The target is a DUF1971 domain-containing protein from Pseudomonadota.

Target sequence: MSSPQPPDRFYKATPVFDEHTLPDKLRNAHQTKAGTWGVIRVLEGRLRYVIEETQAETVLTPEHPGLVLPGQLHHVEPLGAMRMQVEFYDHPPALDDEA

Starting antibody Fv, with each chain numbered sequentially: VH: QVQLVQSGAEVRKPGASVTVSCKTSGYSFENGNIVWVRQAPGQGLEWMGVIQTFSGKTYFAQKFKGRVTLTRDTSTSTVFMELSSLRSDDTAIYYCARLPGAFLSWRLRHLFSFWGQGTLVTVSS VL: DIVMTQSPLSLPVTPGEAASISCRSSQSVVNKGGVNFLDWYLQKPGQSPQLLIYLASYRATGVPHRFSGSGSGTEFTLKISRVEAEDVGVYYCMQSLKLFTFGQGTKVEIK

Structure prediction before any mutation:
Amino acid sequence: MSSPQPPDRFYKATPVFDEHTLPDKLRNAHQTKAGTWGVIRVLEGRLRYVIEETQAETVLTPEHPGLVLPGQLHHVEPLGAMRMQVEFYDHPPALDDEA
Amino acid sequence: QVQLVQSGAEVRKPGASVTVSCKTSGYSFENGNIVWVRQAPGQGLEWMGVIQTFSGKTYFAQKFKGRVTLTRDTSTSTVFMELSSLRSDDTAIYYCARLPGAFLSWRLRHLFSFWGQGTLVTVSS
Amino acid sequence: DIVMTQSPLSLPVTPGEAASISCRSSQSVVNKGGVNFLDWYLQKPGQSPQLLIYLASYRATGVPHRFSGSGSGTEFTLKISRVEAEDVGVYYCMQSLKLFTFGQGTKVEIK
């Protein structure tokens, strides 16, 4: 019997931020390095998520995390009180962690 | 389940306008963008425009600028596409959809496209 | 605007044979991070289109493994390793880097 694959894991995560502590870098257009994927986890509240090139936007919630593709320019904005954290992966995030 | 349900078939004369509705369910309306695509008989898919349901911002293919209006009604979770100054070559099936580009900002493994059933619009004199 | 060009436009196949469809863009559809904003759709007869492959090479949920996508930049390929009767329809590539543009479609049919 072969060994199961290790669970998909992020290699880094930010501290938890709230609407006051969210760094300016994340509020303005920025991107991850090539090969770096991100998951934007909302722990409480709502967060506006914008893709810069298309101006596509959506609202992230605890039930709807955001996906950051390598090199995709984006930013976030709090929609009132919120808490959030970003996870970083060196591969596409594991699908079994999504609802 | 995510569903996009469109209004029924329409017949119009050249020069008139038509509105097709797209009612969404099974997700938070503010968390999606609705793309409009048409398909003339025997022809391929043609993108027309997109509305960002959170902000109401719209973007259009150059071919349709000035003739297409996209609006939304959050209280009914519905998007509307109005095409004006109709011509006979506007006869087509019109689809609303959620496509991966805007959807990719949500969840990777739920990267389904979701398409309405299509609405036939016939323009004839 | 980015123009998407598919070949062939018509592809008759015998069940069990492989099929290959190419898609070329007039401009690169890859971003700085190496992500190719190129998706593949299938429209079966009488149905709305359905997503097969997103971001050049990822299969959408529920899509059989006989479908695979490859390529980068301006040249992309969809392969069907063993065509089945249910695979008939029109296949479209679509770029989503700068808004949206569909290719002309490739009609796959059983000969």

Every structure and outcome here is a model's prediction, not an experimental result.

## Candidate 1: CDR-H3

H:Trp106 grazes target Pro65, Gly66 and Leu67, while H:Arg107 hydrogen-bonds to the Glu63 backbone and rests against Glu63 and Glu98. (H: and L: mark the binder's heavy and light chains; unprefixed residues are the target's.) What is the binding outcome of H:Trp106 to Asn with H:Arg107 to Glu?

Result: No meaningful shift is predicted, so the starting design remains the incumbent, or best so far. Both new residues only brush the target, suggesting that the arginine's contacts are dispensable here.

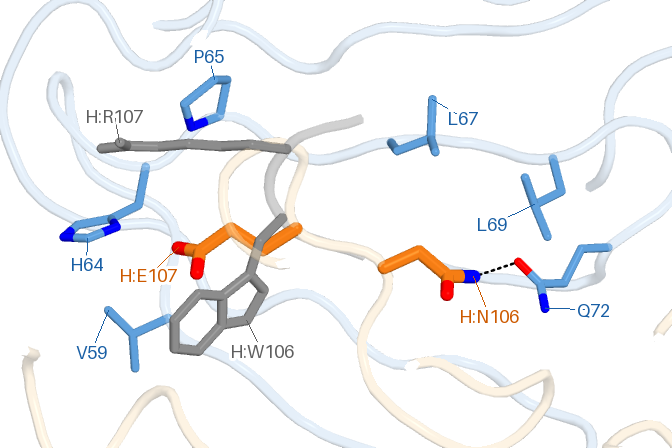
H:Trp106 to Asn and H:Arg107 to Glu near His64 and Leu67, overlaid on the new pose, with old side chains gray, new ones orange and target residues blue. These views use one predicted model apiece and draw its polar contacts as dashes; the description keeps to bonds found in a majority of the models.

## Candidate 2: CDR-H3 and CDR-L1

H:Arg107 contacts Glu63 and Glu98, and L:Gly33 skims Ala34, Gly35, Pro70 and Gly71. Does H:Arg107 to Phe with L:Gly33 to Gln enhance binding?

Result: No, predicted binding falls. The complex cannot be placed reliably, so contacts offer no explanation, and either replacement could be responsible.

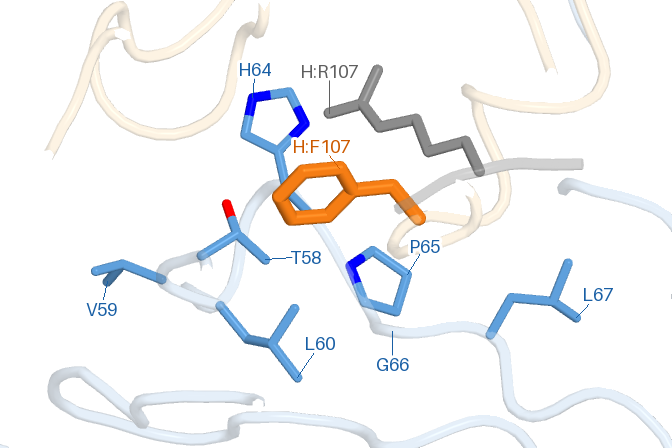
H:Arg107 to Phe near His64, Pro65 and Leu67.

## Candidate 3: CDR-H1 and CDR-L2

H:Glu30 forms a salt bridge with Arg46, and L:Tyr58 lies against Trp37 and Pro92. Is binding increased, decreased or unchanged by H:Glu30 to Asp with L:Tyr58 to Val?

Result: About unchanged, as modelled, and the incumbent stays. The shorter aspartate loses the bridge and valine makes no lasting contact. New packing of H:Leu104 against Tyr49, Glu57 and Thr58 may compensate.

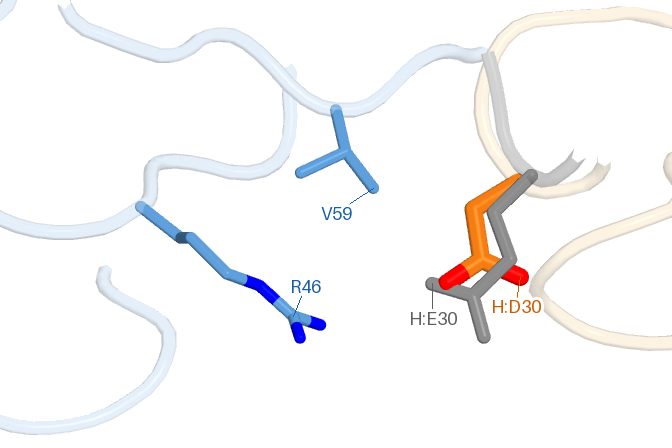
H:Glu30 to Asp beside Arg46 and Val59.

## Candidate 4: CDR-L2

L:Tyr58 leans on Trp37 and Pro92. Should I worry that L:Tyr58 to Trp might wreck binding?

Result: No, it seems to leave predicted binding alone, and is not kept. Tryptophan retains only Pro92, so a larger ring apparently adds nothing.

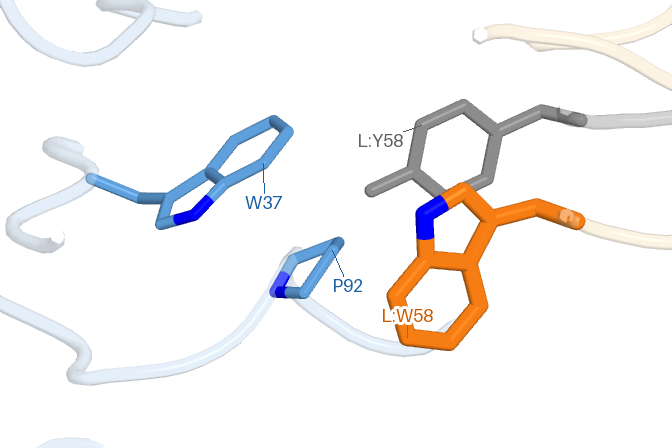
L:Tyr58 to Trp beside Trp37 and Pro92.

## Candidate 5: CDR-L1

L:Gly33 lightly touches the target loops at Ala34, Gly35, Pro70 and Gly71. Does L:Gly33 to Leu help or hurt?

Result: It hurts predicted binding badly, and no dependable pose emerges. As glutamine also featured in a loss, this spot may lack room for a side chain or need glycine's backbone flexibility.

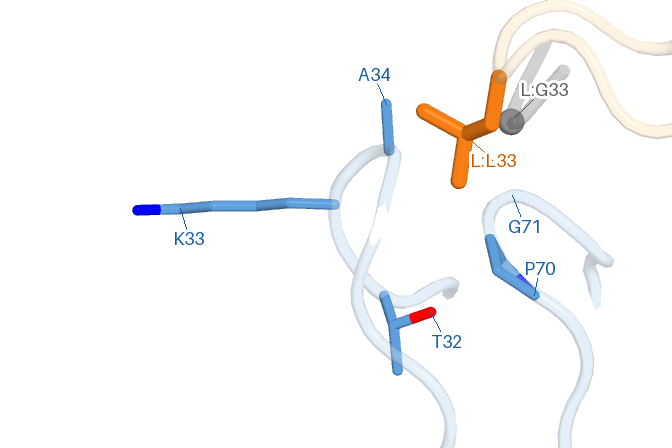
L:Gly33 to Leu, laid onto the earlier pose near Ala34, Pro70 and Gly71.

## Candidate 6: CDR-H2

H:Tyr59 rests against Gln55. Before I order H:Tyr59 to Gln, does it hurt binding?

Result: No, it is predicted to help, and this becomes the incumbent. Glutamine only grazes Thr54 and Gln55, while H:Ser55 gains a backbone hydrogen bond to Glu57 and H:Asn31 loses its packing against Val59. Removing the ring may let the loop settle against the target strand.

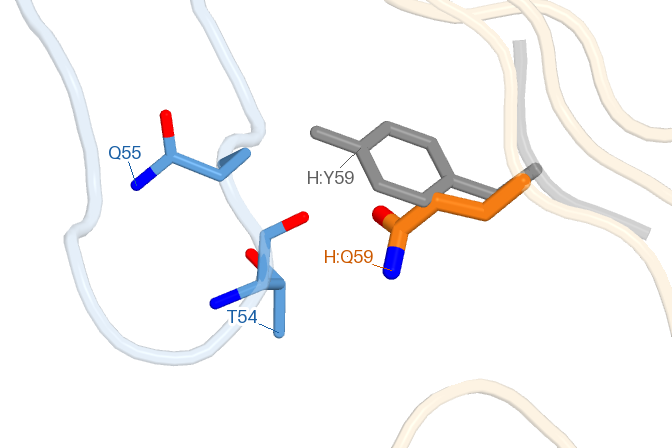
H:Tyr59 to Gln beside Thr54 and Gln55.

## Candidate 7: CDR-H3

H:Ala102 brushes Ala56, and H:Trp106 shares a backbone hydrogen bond with Pro65. What is the binding outcome of H:Ala102 to Pro with H:Trp106 to Lys?

Result: A predicted improvement, and both are carried forward. Proline grazes Leu67 and lysine has no stable contact, but H:Asn33 gains a hydrogen bond to the Glu57 backbone. The loop may be better shaped, though this candidate cannot separate the two effects.

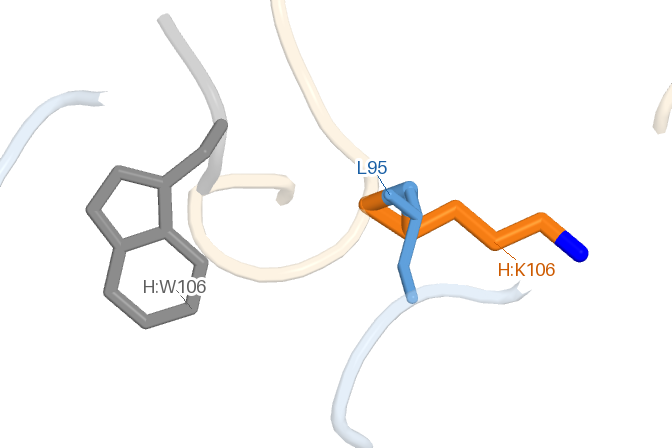
H:Trp106 to Lys near Leu95, with the old binder laid onto the new pose.

## Candidate 8: CDR-H2

H:Ser55 hydrogen-bonds to Glu57. Does H:Ser55 to Asp enhance binding?

Result: No, predicted binding drops sharply. Aspartate puts a negative charge beside Glu57, and backbone-directed bonds from H:Asn33 to Glu57 and H:Gln59 to Thr54 disappear. Losing the hydroxyl is a likely cause, perhaps compounded by repulsion.

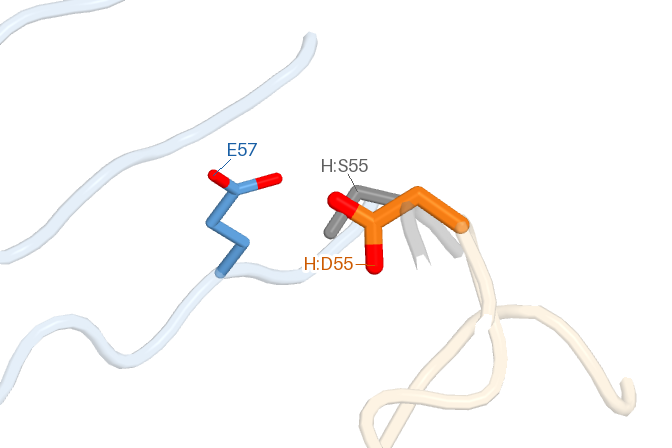
H:Ser55 to Asp beside Glu57.

## Candidate 9: CDR-H1

In the incumbent, H:Asn31 rests against His64 and hydrogen-bonds to it. Is binding increased, decreased or unchanged by H:Asn31 to Gln?

Result: Increased, by prediction, making this the incumbent. Glutamine's backbone bonds to Thr58, its side chain bonds to the Val59 backbone, and it packs against Val59 and His64. The extra methylene probably lets it engage the strand while still reaching the histidine.

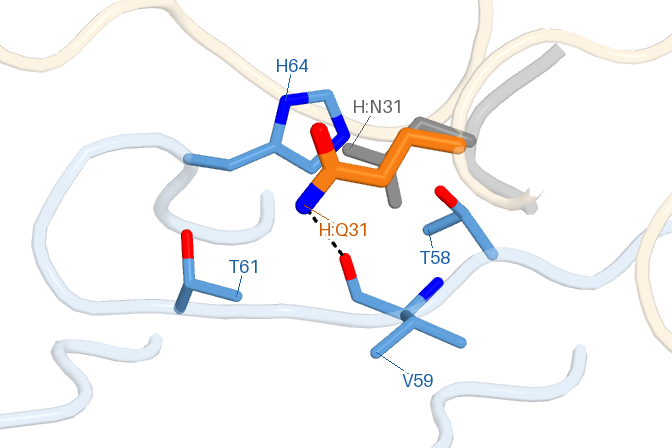
H:Asn31 to Gln among Thr58, Val59 and His64.

## Candidate 10: CDR-L1

L:Asn31 hydrogen-bonds to the Pro70 backbone. Should I worry that L:Asn31 to Tyr might wreck binding?

Result: Yes, binding is predicted to worsen greatly. Tyrosine bonds to Glu53 and the Gly71 backbone and packs against both residues and Gln72. Yet the Pro70 bond goes, as do heavy-chain contacts with Tyr49, Thr54 and Glu63, suggesting that the ring shifts the whole binder.

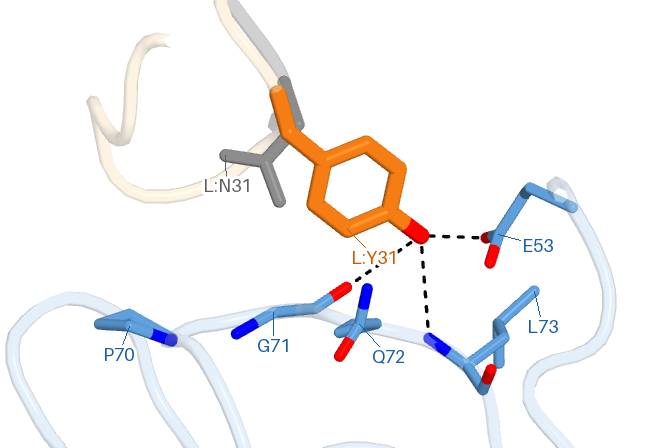
L:Asn31 to Tyr near Glu53, Pro70, Gly71 and Gln72.

## Candidate 11: CDR-H3

H:Leu104 shares a backbone hydrogen bond with Pro65 and lies against Leu67 and Ala94. H:Arg109 bonds to the Asp96 backbone and forms a salt bridge with Glu98. Does H:Leu104 to Pro with H:Arg109 to Lys help or hurt?

Result: It hurts, according to the prediction. Proline packs against Leu67 and Leu95 but lacks the backbone NH to donate a bond, and lysine merely skims Leu95 and Asp97. Either change could explain the decline.

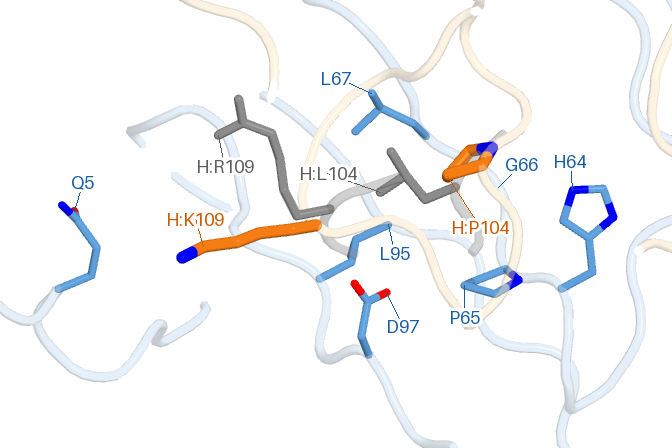
H:Leu104 to Pro and H:Arg109 to Lys near Pro65, Leu67, Leu95 and Asp97.

## Candidate 12: CDR-H1

H:Asn33 hydrogen-bonds to the Glu57 backbone. Before I order H:Asn33 to Arg, does it hurt binding?

Result: Yes, predicted binding suffers. Arginine rests on Ala56 without that bond, and the Thr58 bond passes from H:Gln31 to H:Gly32. The side chain is probably too long to sit against the strand as asparagine does.

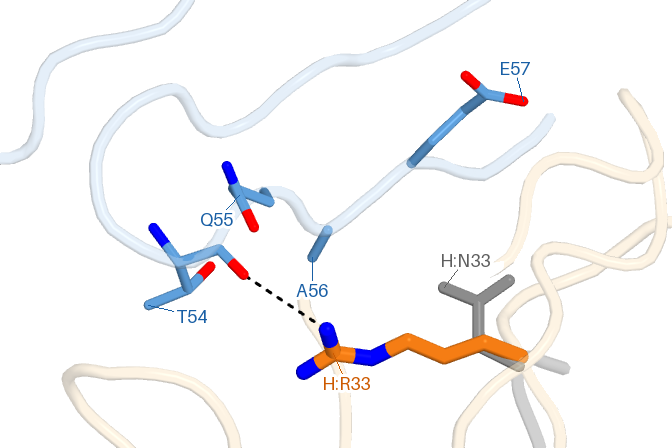
H:Asn33 to Arg beside Ala56 and Glu57.

## Candidate 13: CDR-H1 and CDR-H2

H:Glu30 pairs with Arg46 and touches Val59, while H:Ser55 bonds to Glu57. What is the binding outcome of H:Glu30 to Gln with H:Ser55 to His?

Result: A large predicted reduction. Neutral glutamine loses the salt bridge and only grazes Thr58, while histidine lies against Glu57 without bonding. H:Asn33 and H:Gln59 also lose their bonds. Candidates 3 and 8 point toward the serine replacement, but neither change is isolated here.

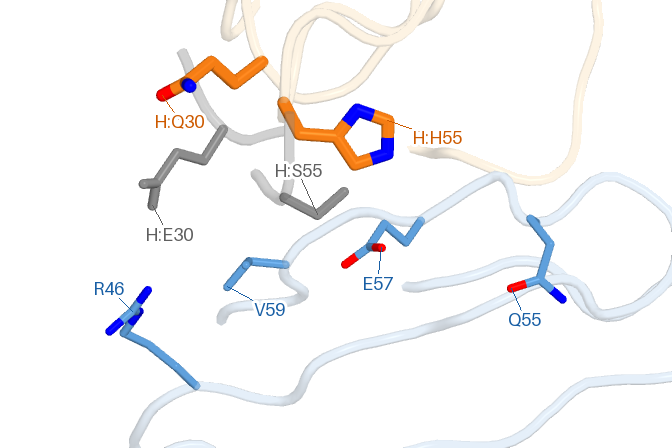
H:Glu30 to Gln and H:Ser55 to His near Arg46 and Glu57.

## Candidate 14: CDR-H2

In the incumbent, H:Gln59 hydrogen-bonds to the Thr54 backbone. Does the reversion H:Gln59 to Tyr enhance binding?

Result: No, it greatly reduces predicted binding. Tyrosine returns to Gln55 without the bond, and H:Lys106 loses its hold on Glu63. As in candidate 6, a slender amide seems to fit this edge better than a ring.

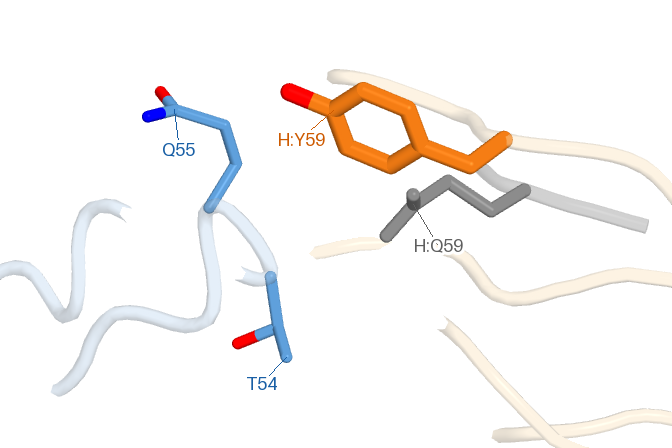
H:Gln59 to Tyr beside Thr54 and Gln55.

## Candidate 15: CDR-H1

H:Asn33 bonds to the backbone of Glu57. Is binding increased, decreased or unchanged by H:Asn33 to Tyr?

Result: Decreased, as modelled. Like arginine, tyrosine settles on Ala56, and the Thr58 bond again moves to H:Gly32. Two chemically different large residues behave alike, which suggests that the site needs a compact hydrogen-bonding group.

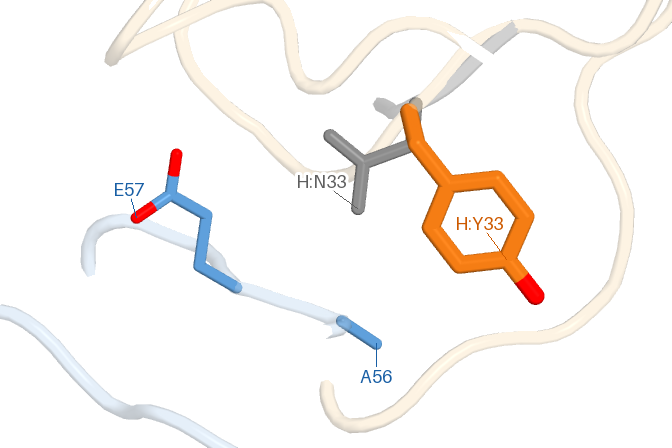
H:Asn33 to Tyr beside Ala56 and Glu57.

## Candidate 16: CDR-H3

H:Lys106 now rests against Glu63 and shares a backbone hydrogen bond with it. Should I worry that the reversion H:Lys106 to Trp might wreck binding?

Result: Yes, binding is predicted to worsen. Tryptophan packs against Val39, Pro65, Pro93 and Ala94, but the Glu63 bond and H:Leu104's bond to Pro65 vanish. The ring seems to pull the loop out of position, so lysine contributes in its own right in this design.

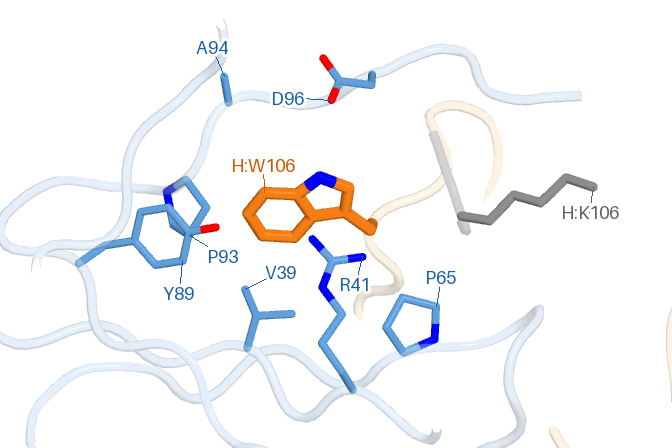
H:Lys106 to Trp near Val39, Pro65, Pro93 and Ala94, with the old binder laid onto the new pose.

## Candidate 17: CDR-H3

H:Arg109 bonds to the Asp96 backbone and pairs with Glu98. Does H:Arg109 to Ile help or hurt?

Result: It is predicted to hurt. Isoleucine only rests against Asp97. Since lysine also missed both interactions, this acidic tail probably favors arginine's reach and multiple hydrogen-bond donors as well as its charge.

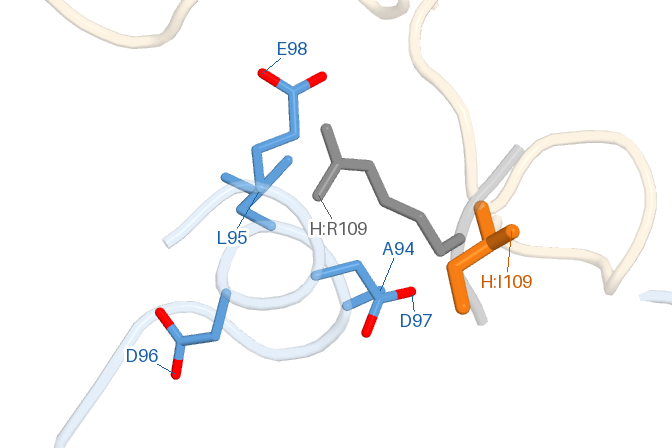
H:Arg109 to Ile beside Asp96, Asp97 and Glu98.

## Candidate 18: CDR-H2

H:Ser55 hydrogen-bonds to Glu57. Before I order H:Ser55 to Ala, does it hurt binding?

Result: Yes, predicted binding suffers severely. Alanine only brushes Glu57, and although H:Lys57 gains a salt bridge there, H:Phe54 loses Arg48 and H:Gln59 loses Thr54. Alanine adds neither bulk nor charge, so the missing hydroxyl is the likeliest cause common to all replacements here.

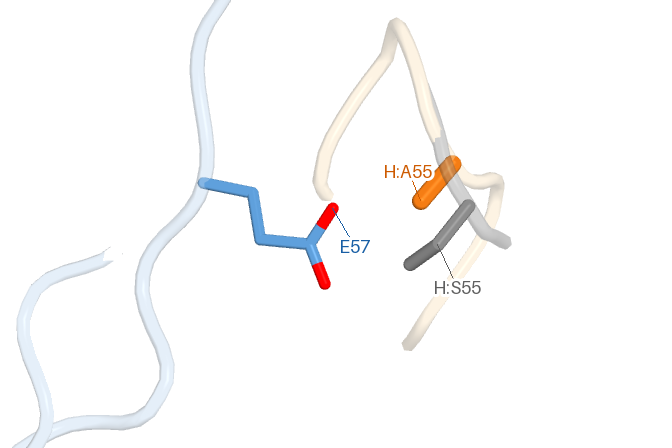
H:Ser55 to Ala beside Glu57.

## What does this target want from a binder?

The overall best is candidate 9, which combines H:Asn31 to Gln, H:Tyr59 to Gln, H:Ala102 to Pro and H:Trp106 to Lys. It has a confidently modelled interface and is predicted to bind far better than the start.

Final sequence: VH: QVQLVQSGAEVRKPGASVTVSCKTSGYSFEQGNIVWVRQAPGQGLEWMGVIQTFSGKTQFAQKFKGRVTLTRDTSTSTVFMELSSLRSDDTAIYYCARLPGPFLSKRLRHLFSFWGQGTLVTVSS VL: DIVMTQSPLSLPVTPGEAASISCRSSQSVVNKGGVNFLDWYLQKPGQSPQLLIYLASYRATGVPHRFSGSGSGTEFTLKISRVEAEDVGVYYCMQSLKLFTFGQGTKVEIK

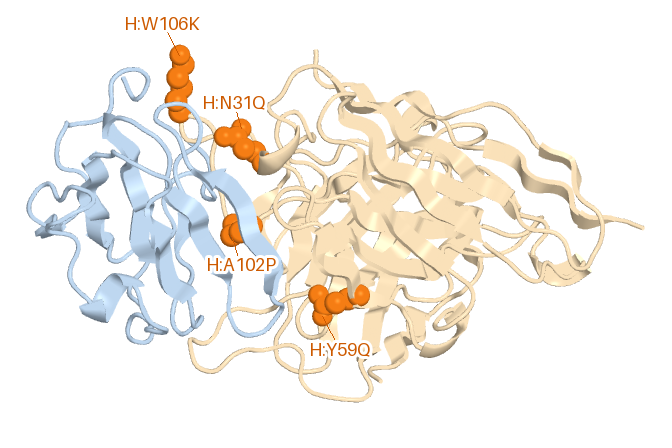
The final complex, with the target pale blue, the binder pale orange and side chains that differ from the start as orange spheres.

The predictions favor precise hydrogen bonding along the target's Thr54 to Val59 stretch: serine's hydroxyl at H:55, a short amide at H:33, and glutamine at H:31 and H:59. Nearby, H:Phe54, never varied, packs against Arg48, Glu57, Val59 and Leu79.

In CDR-H3, they favor a loop whose backbone meets Leu67, Pro65 and Glu63 through H:Pro102, H:Leu104 and H:Lys106, with H:Arg109 facing the acidic tail. At the Pro70 loop, they favor keeping L:Asn31 and L:Gly33. H:Glu30, H:Arg107 and L:Tyr58 tolerated some replacements in the starting design.

The predictions argue against removing the H:Ser55 hydroxyl or adding bulk at H:33, H:59, H:106, L:31 or L:33. Extra packing is a poor trade when it displaces hydrogen bonds to this target's backbone.